# Nanobody design against a Spongiibacter TIGR02647 family protein

A glutamate on a helix stood out at the binding site of this target, a TIGR02647 family protein from Spongiibacter: several residues of the starting nanobody's CDR2 gathered around it. Every structure and effect on binding described here came from computational prediction, not measurement.

Target sequence, possibly one domain of the protein: MRMSDSILQEIRVLSQFNPASGLEGIKVHHDADPALIAATERLFSKGIISRIDGGYLTDAGIELMRHLDSLTTVLGTHMESASLH

Starting nanobody: QVQLQESGGGLVQAGGSLRLSCAASGRTDSIRAMGWFRQAPGKEREFVATIFKFSGITYYTDSVKGRFTISRDNAKNTVYLQMNSLKPDDTAVYYCAAAHDFRGGVDDPDEWDYWGQGTQVTVSS

This is the structural model for those sequences.
């Protein structure tokens, strides 16, 4: 699967959330990168975040973040397990 | 502060078309969405359509889908509502609205920070 730039920008927004703390929200400021602002709006329209400029993850957003965490965990595991004897 | 000015209302026969305009002025750089509500006599103000500033994503109330199109000209800070196949039930005062932020649904008038004065649309049978 080829990942579009719009998907990558939505992942960038999601990456700003702290998965360990439900009390921390985000805000993508009006002077941020326009592509990042547009991605934030798309996440809001998809019901993933609570506000047009960020806010908190919704229940759907929390579930999506679990998948992202799983992906990044696997992708972060490599080099040391391949060491030679 | 943001000011909104509607134009383009009027009298039209059923089946006809109108195009409403809403120009925003003032401190518009933090506006995330602009949209339209309408209010018929004796009824509550009702959501019609919105467009998000950066993504261009649009939302419409069900009764206008396929007939109305919202669009925007970013250079002029202006949104348009193209209204086709107009019906007598579309008769109302149409209000332009703008918002910095939403905590709930886009169809809730309390979520919108700025309002125009309204423009009358009358659709005769």
């Amino acid at each position: 699967m080829r990942m579009s730039d719009s998907i990558l920008q939505e992942i960038r927004v999601l990456s700003q959330f702290n998965p360990a703390s439900g009390l921390e929200g985000i805000k993508v400021h009006h002077d941020a990168d326009p592509a990042l602002i547009a991605a934030t709006e798309r996440l809001f329209s998809k019901g993933i975040i609570s506000r047009i400029d960020g806010g908190y993850l919704t229940d759907a957003g929390i579930e999506l973040m679990r998948h992202l965490d799983s992906l990044t965990t696997v992708l972060g595991t490599h080099m040391e397990s391949a060491s030679l004897h | 502060q943001v000011q909104l000015q509607e134009s383009g209302g009027g009298l039209v026969q059923a089946g006809g078309s109108l195009r409403l305009s809403c120009a925003a002025s003032g401190r518009t750089d933090s506006i995330r969405a602009m949209g339209w509500f309408r209010q018929a006599p004796g009824k509550e103000r009702e959501f019609v359509a919105t467009i998000f500033k950066f993504s261009g994503i649009t939302y419409y109330t069900d009764s206008v889908k396929g007939r109305f199109t919202i669009s925007r000209d970013n250079a002029k800070n202006t949104v348009y509502l193209q209204m086709n196949s107009l019906k007598p039930d579309d008769t109302a005062v149409y209000y332009c609205a703008a918002a910095h932020d939403f905590r709930g649904g886009v169809d809730d008038p309390d979520e919108w920070d700025y309002w125009g004065q309204g423009t009358q649309v009358t659709v005769s049978s």

Numbering is sequential along each chain. The target's Glu41 shared its helical surface with Pro34, Ile37, Ala38, Arg42, Phe44 and Ser45. Beside these lay a loop carrying Arg51, Ile52 and Asp53, which faced the binder's CDR3.

## Step 1: Phe54 to Val and Phe102 to Tyr

Computed against the starting design, this pair was negative for binding. In CDR2, Phe54 had covered the target's Pro34, Ile37, Ala38 and Glu41, while Phe102 in CDR3 had rested on its Phe44 and Ile52. The variant had no reliable pose, and either the smaller valine or the added hydroxyl could have been responsible.

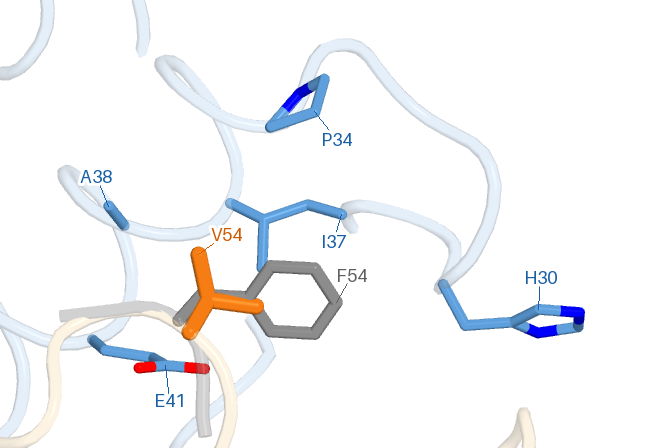
Phe54 to Val near target Pro34, Ile37, Ala38 and Glu41, with the old side chain gray, the new one orange and target residues blue. Here and below, any dashes link polar atoms that lie close in one sampled model; the text follows the consensus of the predictions, so the two can differ.

## Step 2: Lys53 to Arg and Asp101 to Ser

Together these changes were a large predicted gain, and the variant became the running best. Binder residue 53 only grazed the target's Glu41, before and after. Asp101 had formed a salt bridge with the target's Arg51 but sat near its negatively charged Asp53, whereas serine hydrogen-bonded to both. Relief of that repulsion was a plausible explanation, although neither change was tested alone.

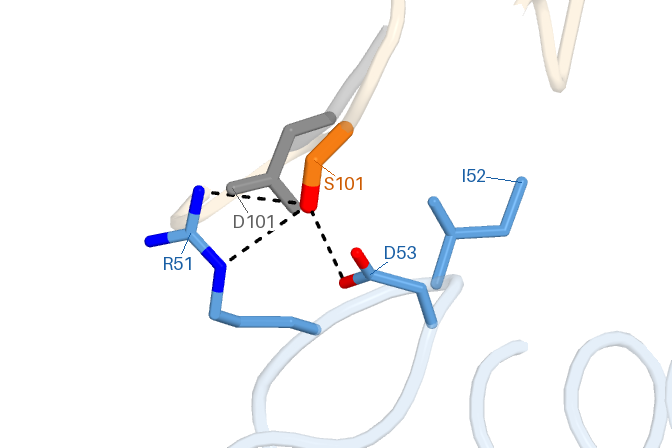
Asp101 to Ser beside target Arg51, Ile52 and Asp53.

## Step 3: Arg103 to Phe

The Phe103 variant was expected to bind about as strongly as the running best and was not kept. Arg103 in CDR3 had lain against the target's Arg51 despite their like charges. Phenylalanine packed on the target's Ser50 and Arg51 without that repulsion, which suggested the repulsion had cost little.

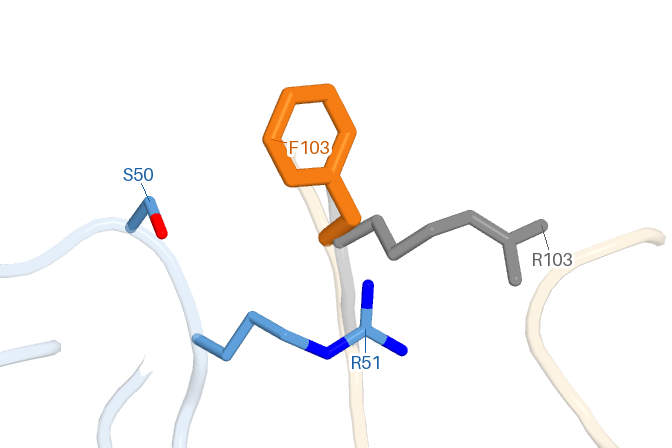
Arg103 to Phe beside target Ser50 and Arg51.

## Step 4: Ile57 to Asp and Ser101 to His

When these changes entered the running best, predicted binding declined sharply. Ile57 in CDR2 had packed on the target's Arg42 and Ser45, and Ser101 had bridged its Arg51 and Asp53. With no dependable pose, the effect of the new charge could not be separated from that of the bulkier ring.

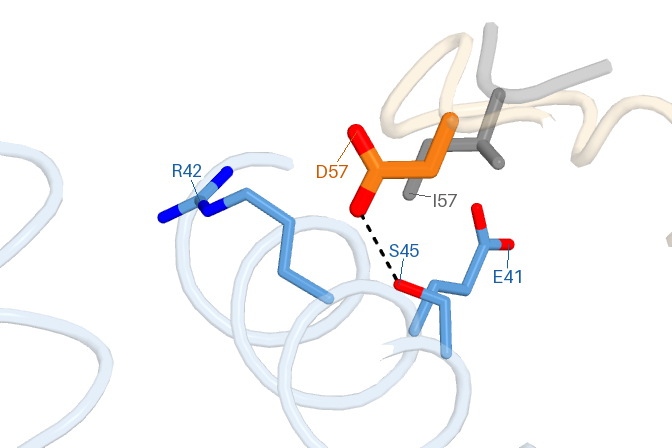
Ile57 to Asp near target Glu41, Arg42 and Ser45.

## Step 5: Ser101 to Asn

Asparagine at 101 gave a binder modelled to be about as tight as the running best, so serine stayed. The amide gave up the hydrogen bond to the target's Arg51, kept one to Asp53 and reached the backbone of Ile52. Another small, neutral polar group could apparently serve here.

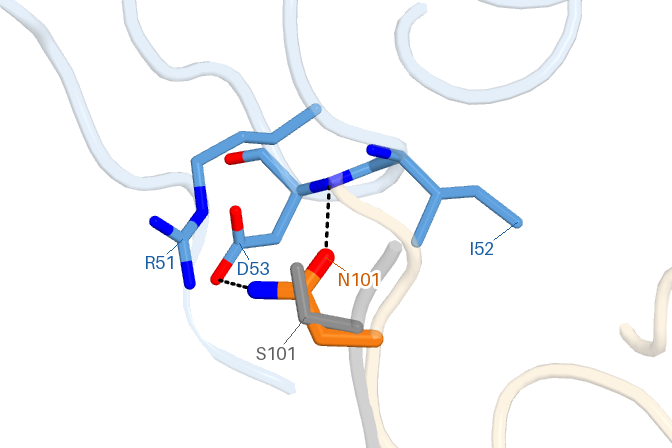
Ser101 to Asn beside target Arg51, Ile52 and Asp53.

## Step 6: Ser101 to Tyr

Built from the running best, the Tyr101 variant was predicted to be much the weaker binder. It could not be placed with confidence. Tyrosine also carries a hydroxyl, but its ring was probably too large for serine's place by the target's Arg51 and Asp53.

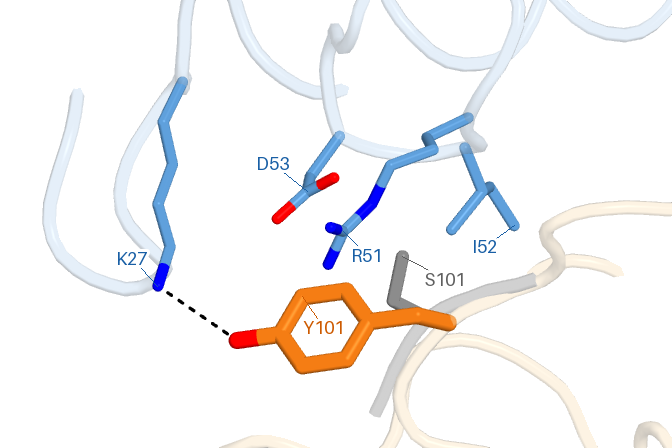
Ser101 to Tyr near target Lys27, Arg51, Ile52 and Asp53.

## Step 7: Ser101 to His and Val106 to Phe

Against the running best, this pair was computed to be strongly negative for binding, with no reliable pose. Val106 in CDR3 had made no lasting contact with the target, whereas Ser101 had hydrogen-bonded to it. Histidine was the common factor with step 4, which made it the likelier cause.

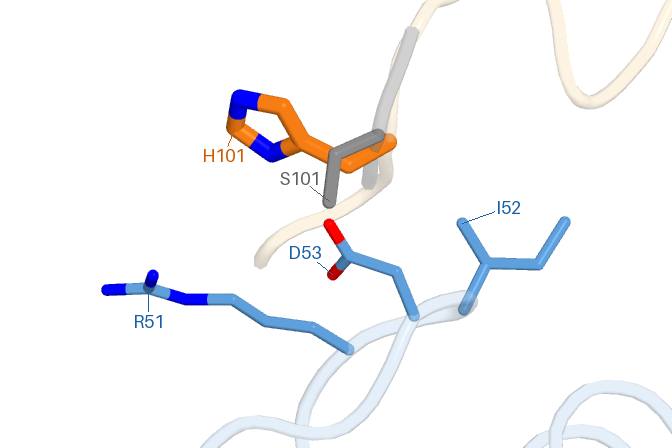
Ser101 to His near target Arg51, Ile52 and Asp53.

## Step 8: Arg103 to Pro

Arg103 to Pro was a predicted loss for binding. Proline still touched the target's Arg51 and removed the like-charge pairing, so the contacts did not explain the result. Its rigid backbone may have suited CDR3 poorly.

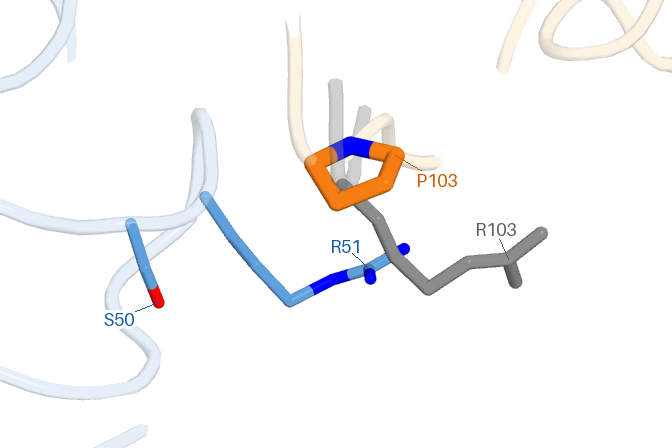
Arg103 to Pro beside target Ser50 and Arg51.

## Step 9: Phe52 to Tyr and Ser101 to Asp

This variant was predicted to bind far less strongly than the running best. Tyr52 in CDR2 kept phenylalanine's packing on the target's Glu41, Phe44 and Ile52. Asp101 traded serine's hydrogen bonds for the salt bridge to the target's Arg51 and renewed repulsion from its Asp53. The charge was the more visible problem, though the tyrosine could have contributed.

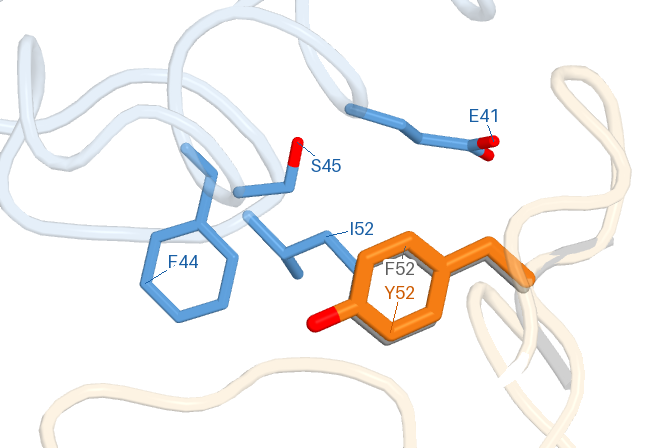
Phe52 to Tyr near target Glu41, Phe44, Ser45 and Ile52.

## Step 10: Phe102 to Ile

With isoleucine at 102, predicted binding improved, and this became the running best. Like phenylalanine, it packed on the target's Phe44 and Ile52, and its backbone now hydrogen-bonded to that of Ile52. The compact, branched side chain may have fitted this hydrophobic patch more snugly.

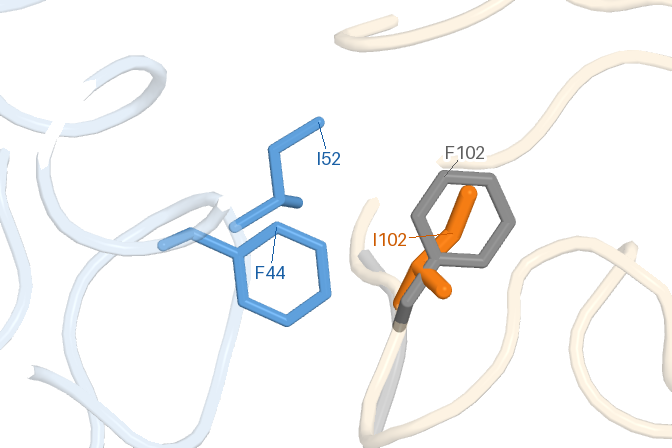
Phe102 to Ile against target Phe44 and Ile52.

## Step 11: Phe52 to Leu and Ser101 to Asp

These changes gave a far looser predicted binder than the running best. Leu52 touched the target's Glu41 but lost its Phe44 and Ile52, while binder Phe54 picked up contact with Glu41. Asp101 again paired with the target's Arg51 close to the like charge of Asp53, echoing step 9.

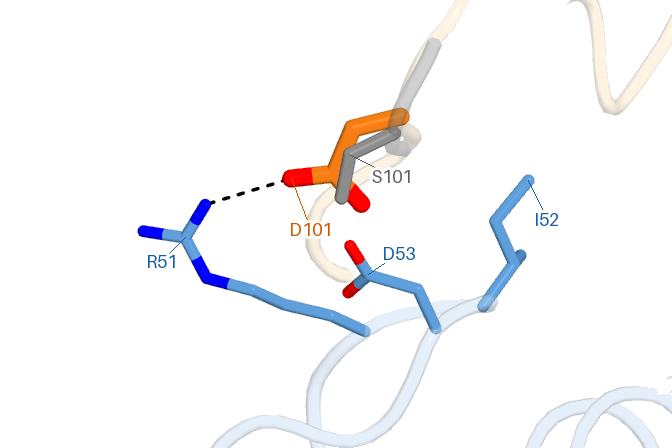
Ser101 to Asp beside target Arg51, Ile52 and Asp53.

## Step 12: Ser55 to Tyr

The Tyr55 variant was expected to be a much weaker binder, and its pose was uncertain. Ser55 in CDR2 had nestled against the target's Ala38 and hydrogen-bonded to Glu41 through both backbone and side chain. A large ring probably had no room so close to the helix.

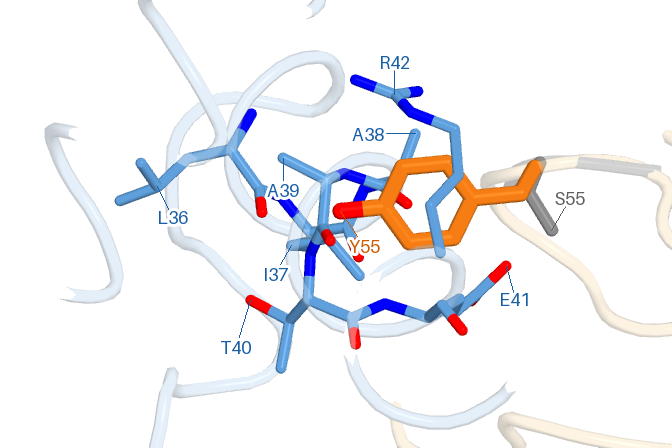
Ser55 to Tyr, laid onto the earlier design's pose, near target Ala38, Glu41 and Arg42.

## Step 13: Ser101 to Asn

Computed against the running best, which now carried Ile102, this change was flat for binding and was not kept. Asparagine packed on the target's Arg51 and Asp53 but hydrogen-bonded only to Asp53. That bond was shared with serine and with the asparagine of step 5.

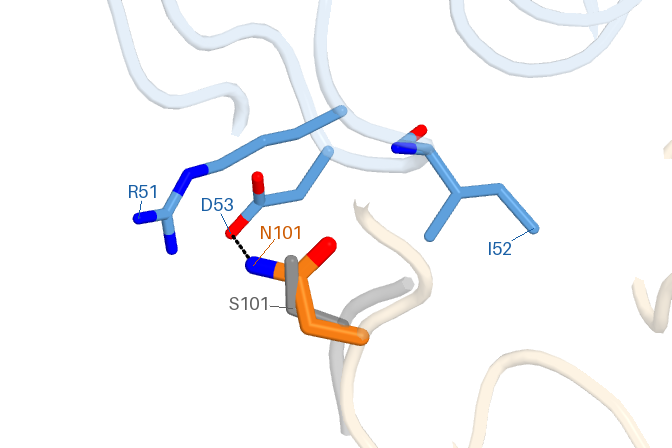
Ser101 to Asn next to target Arg51, Ile52 and Asp53.

## Step 14: Phe52 to Leu

Alone, Phe52 to Leu was predicted to be binding-neutral, and phenylalanine stayed. Leucine again lost the target's Phe44 and Ile52. Possibly in compensation, binder Arg32 formed a salt bridge with the target's Asp53, and binder Gly104 made a backbone hydrogen bond with its Ser50. This result pointed to Asp101 as the main cause of the loss in step 11.

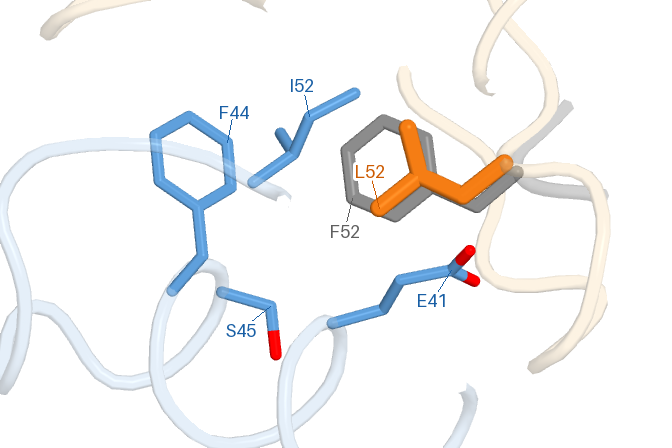
Phe52 to Leu near target Glu41, Phe44, Ser45 and Ile52.

## Step 15: Phe52 to Trp

The Trp52 variant was predicted to bind less strongly than the running best. Tryptophan kept phenylalanine's contacts and extended to the target's Ser45, but binder Ile57 lost its own contact with that serine. The larger ring seemed to crowd its neighbour.

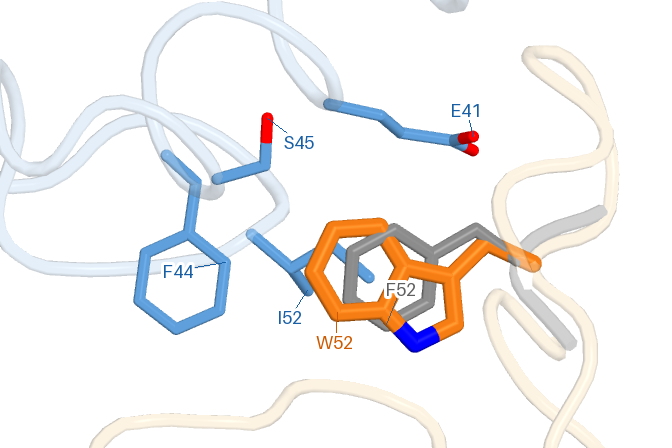
Phe52 to Trp near target Glu41, Phe44, Ser45 and Ile52.

## Step 16: Phe54 to Tyr

When Phe54 became tyrosine, modelled binding improved, giving a new running best. The ring still covered the target's Pro34, Ile37 and Ala38, and the backbone hydrogen bond to Glu41 remained. Tyrosine also packed on Glu41, a contact that had come and gone with phenylalanine. Fuller coverage of the helix may have helped, as the hydroxyl showed no hydrogen bond to the target.

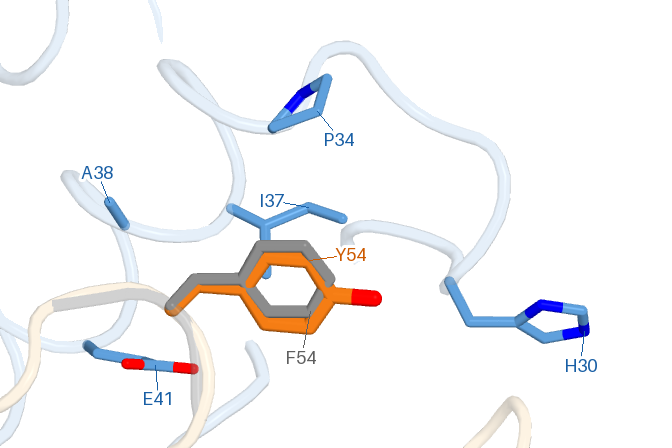
Phe54 to Tyr against target Pro34, Ile37, Ala38 and Glu41.

## Step 17: Arg103 to Lys and Gly104 to Asp

The resulting binder was predicted to be about as tight as the running best, and neither change was kept. Lys103 packed on the target's Arg51 without the close approach of like charges. Binder residue 104 only brushed the target's Phe44 either way, so this part of CDR3 appeared fairly tolerant.

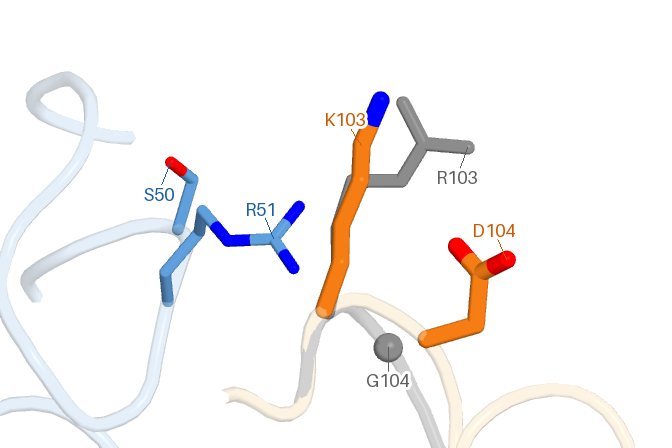
Arg103 to Lys and Gly104 to Asp, shown with target Ser50 and Arg51.

## Step 18: Ile102 to Tyr

Made from the running best, the Tyr102 variant was by far the weaker predicted binder and was dropped. It retained both the packing on the target's Phe44 and Ile52 and the backbone hydrogen bond, so the contacts did not account for the loss. A bulky ring with a polar tip may have suited the hydrophobic patch poorly, which would also fit step 1.

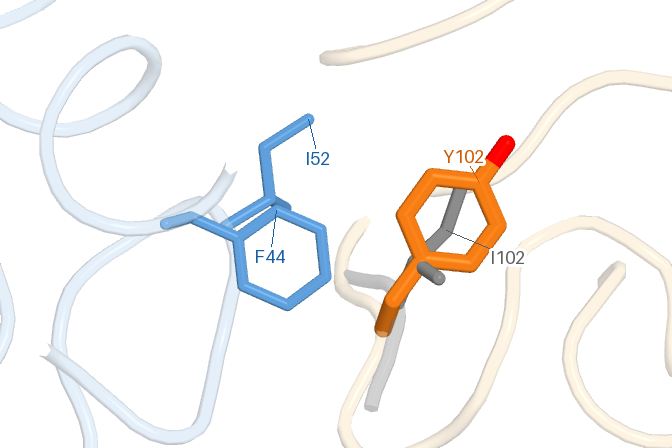
Ile102 to Tyr against target Phe44 and Ile52.

## The final design

The best design overall came from step 16 and carried Lys53 to Arg, Phe54 to Tyr, Asp101 to Ser and Phe102 to Ile. It was predicted to bind far better than the start, with moderate confidence in its interface.

Final sequence: QVQLQESGGGLVQAGGSLRLSCAASGRTDSIRAMGWFRQAPGKEREFVATIFRYSGITYYTDSVKGRFTISRDNAKNTVYLQMNSLKPDDTAVYYCAAAHSIRGGVDDPDEWDYWGQGTQVTVSS

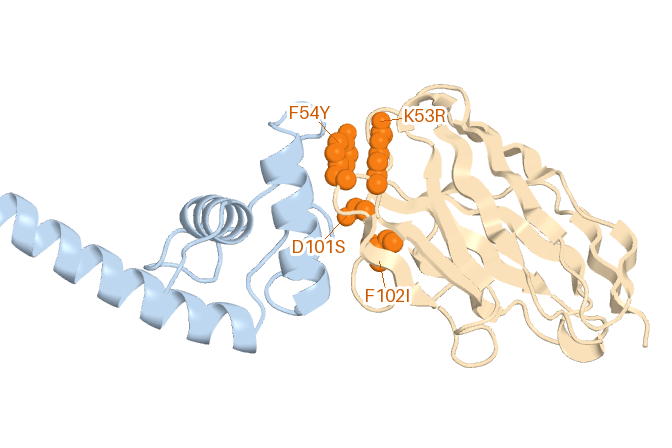
The final complex, with the target pale blue, the binder pale orange and side chains that differ from the start as orange spheres.

## What the target wants from a binder

Along the target's helix, the predictions favored tyrosine at binder position 54 and a small hydrogen-bonding serine at 55, both engaging Glu41. Position 52 accepted phenylalanine or leucine. Ile57 packed on the target's Arg42 and Ser45, and Arg32 in CDR1 bonded to the backbone of its Val28, though neither was varied alone.

At the target's loop, they favored a small, neutral polar residue at binder position 101, serine or asparagine, able to hydrogen-bond to Asp53. Position 102 did best with a compact hydrophobic isoleucine against the target's Phe44 and Ile52, while 103 was more permissive.

The predictions argued against aspartate or bulky rings at binder position 101, tyrosine at 55 or 102, tryptophan at 52 and proline at 103.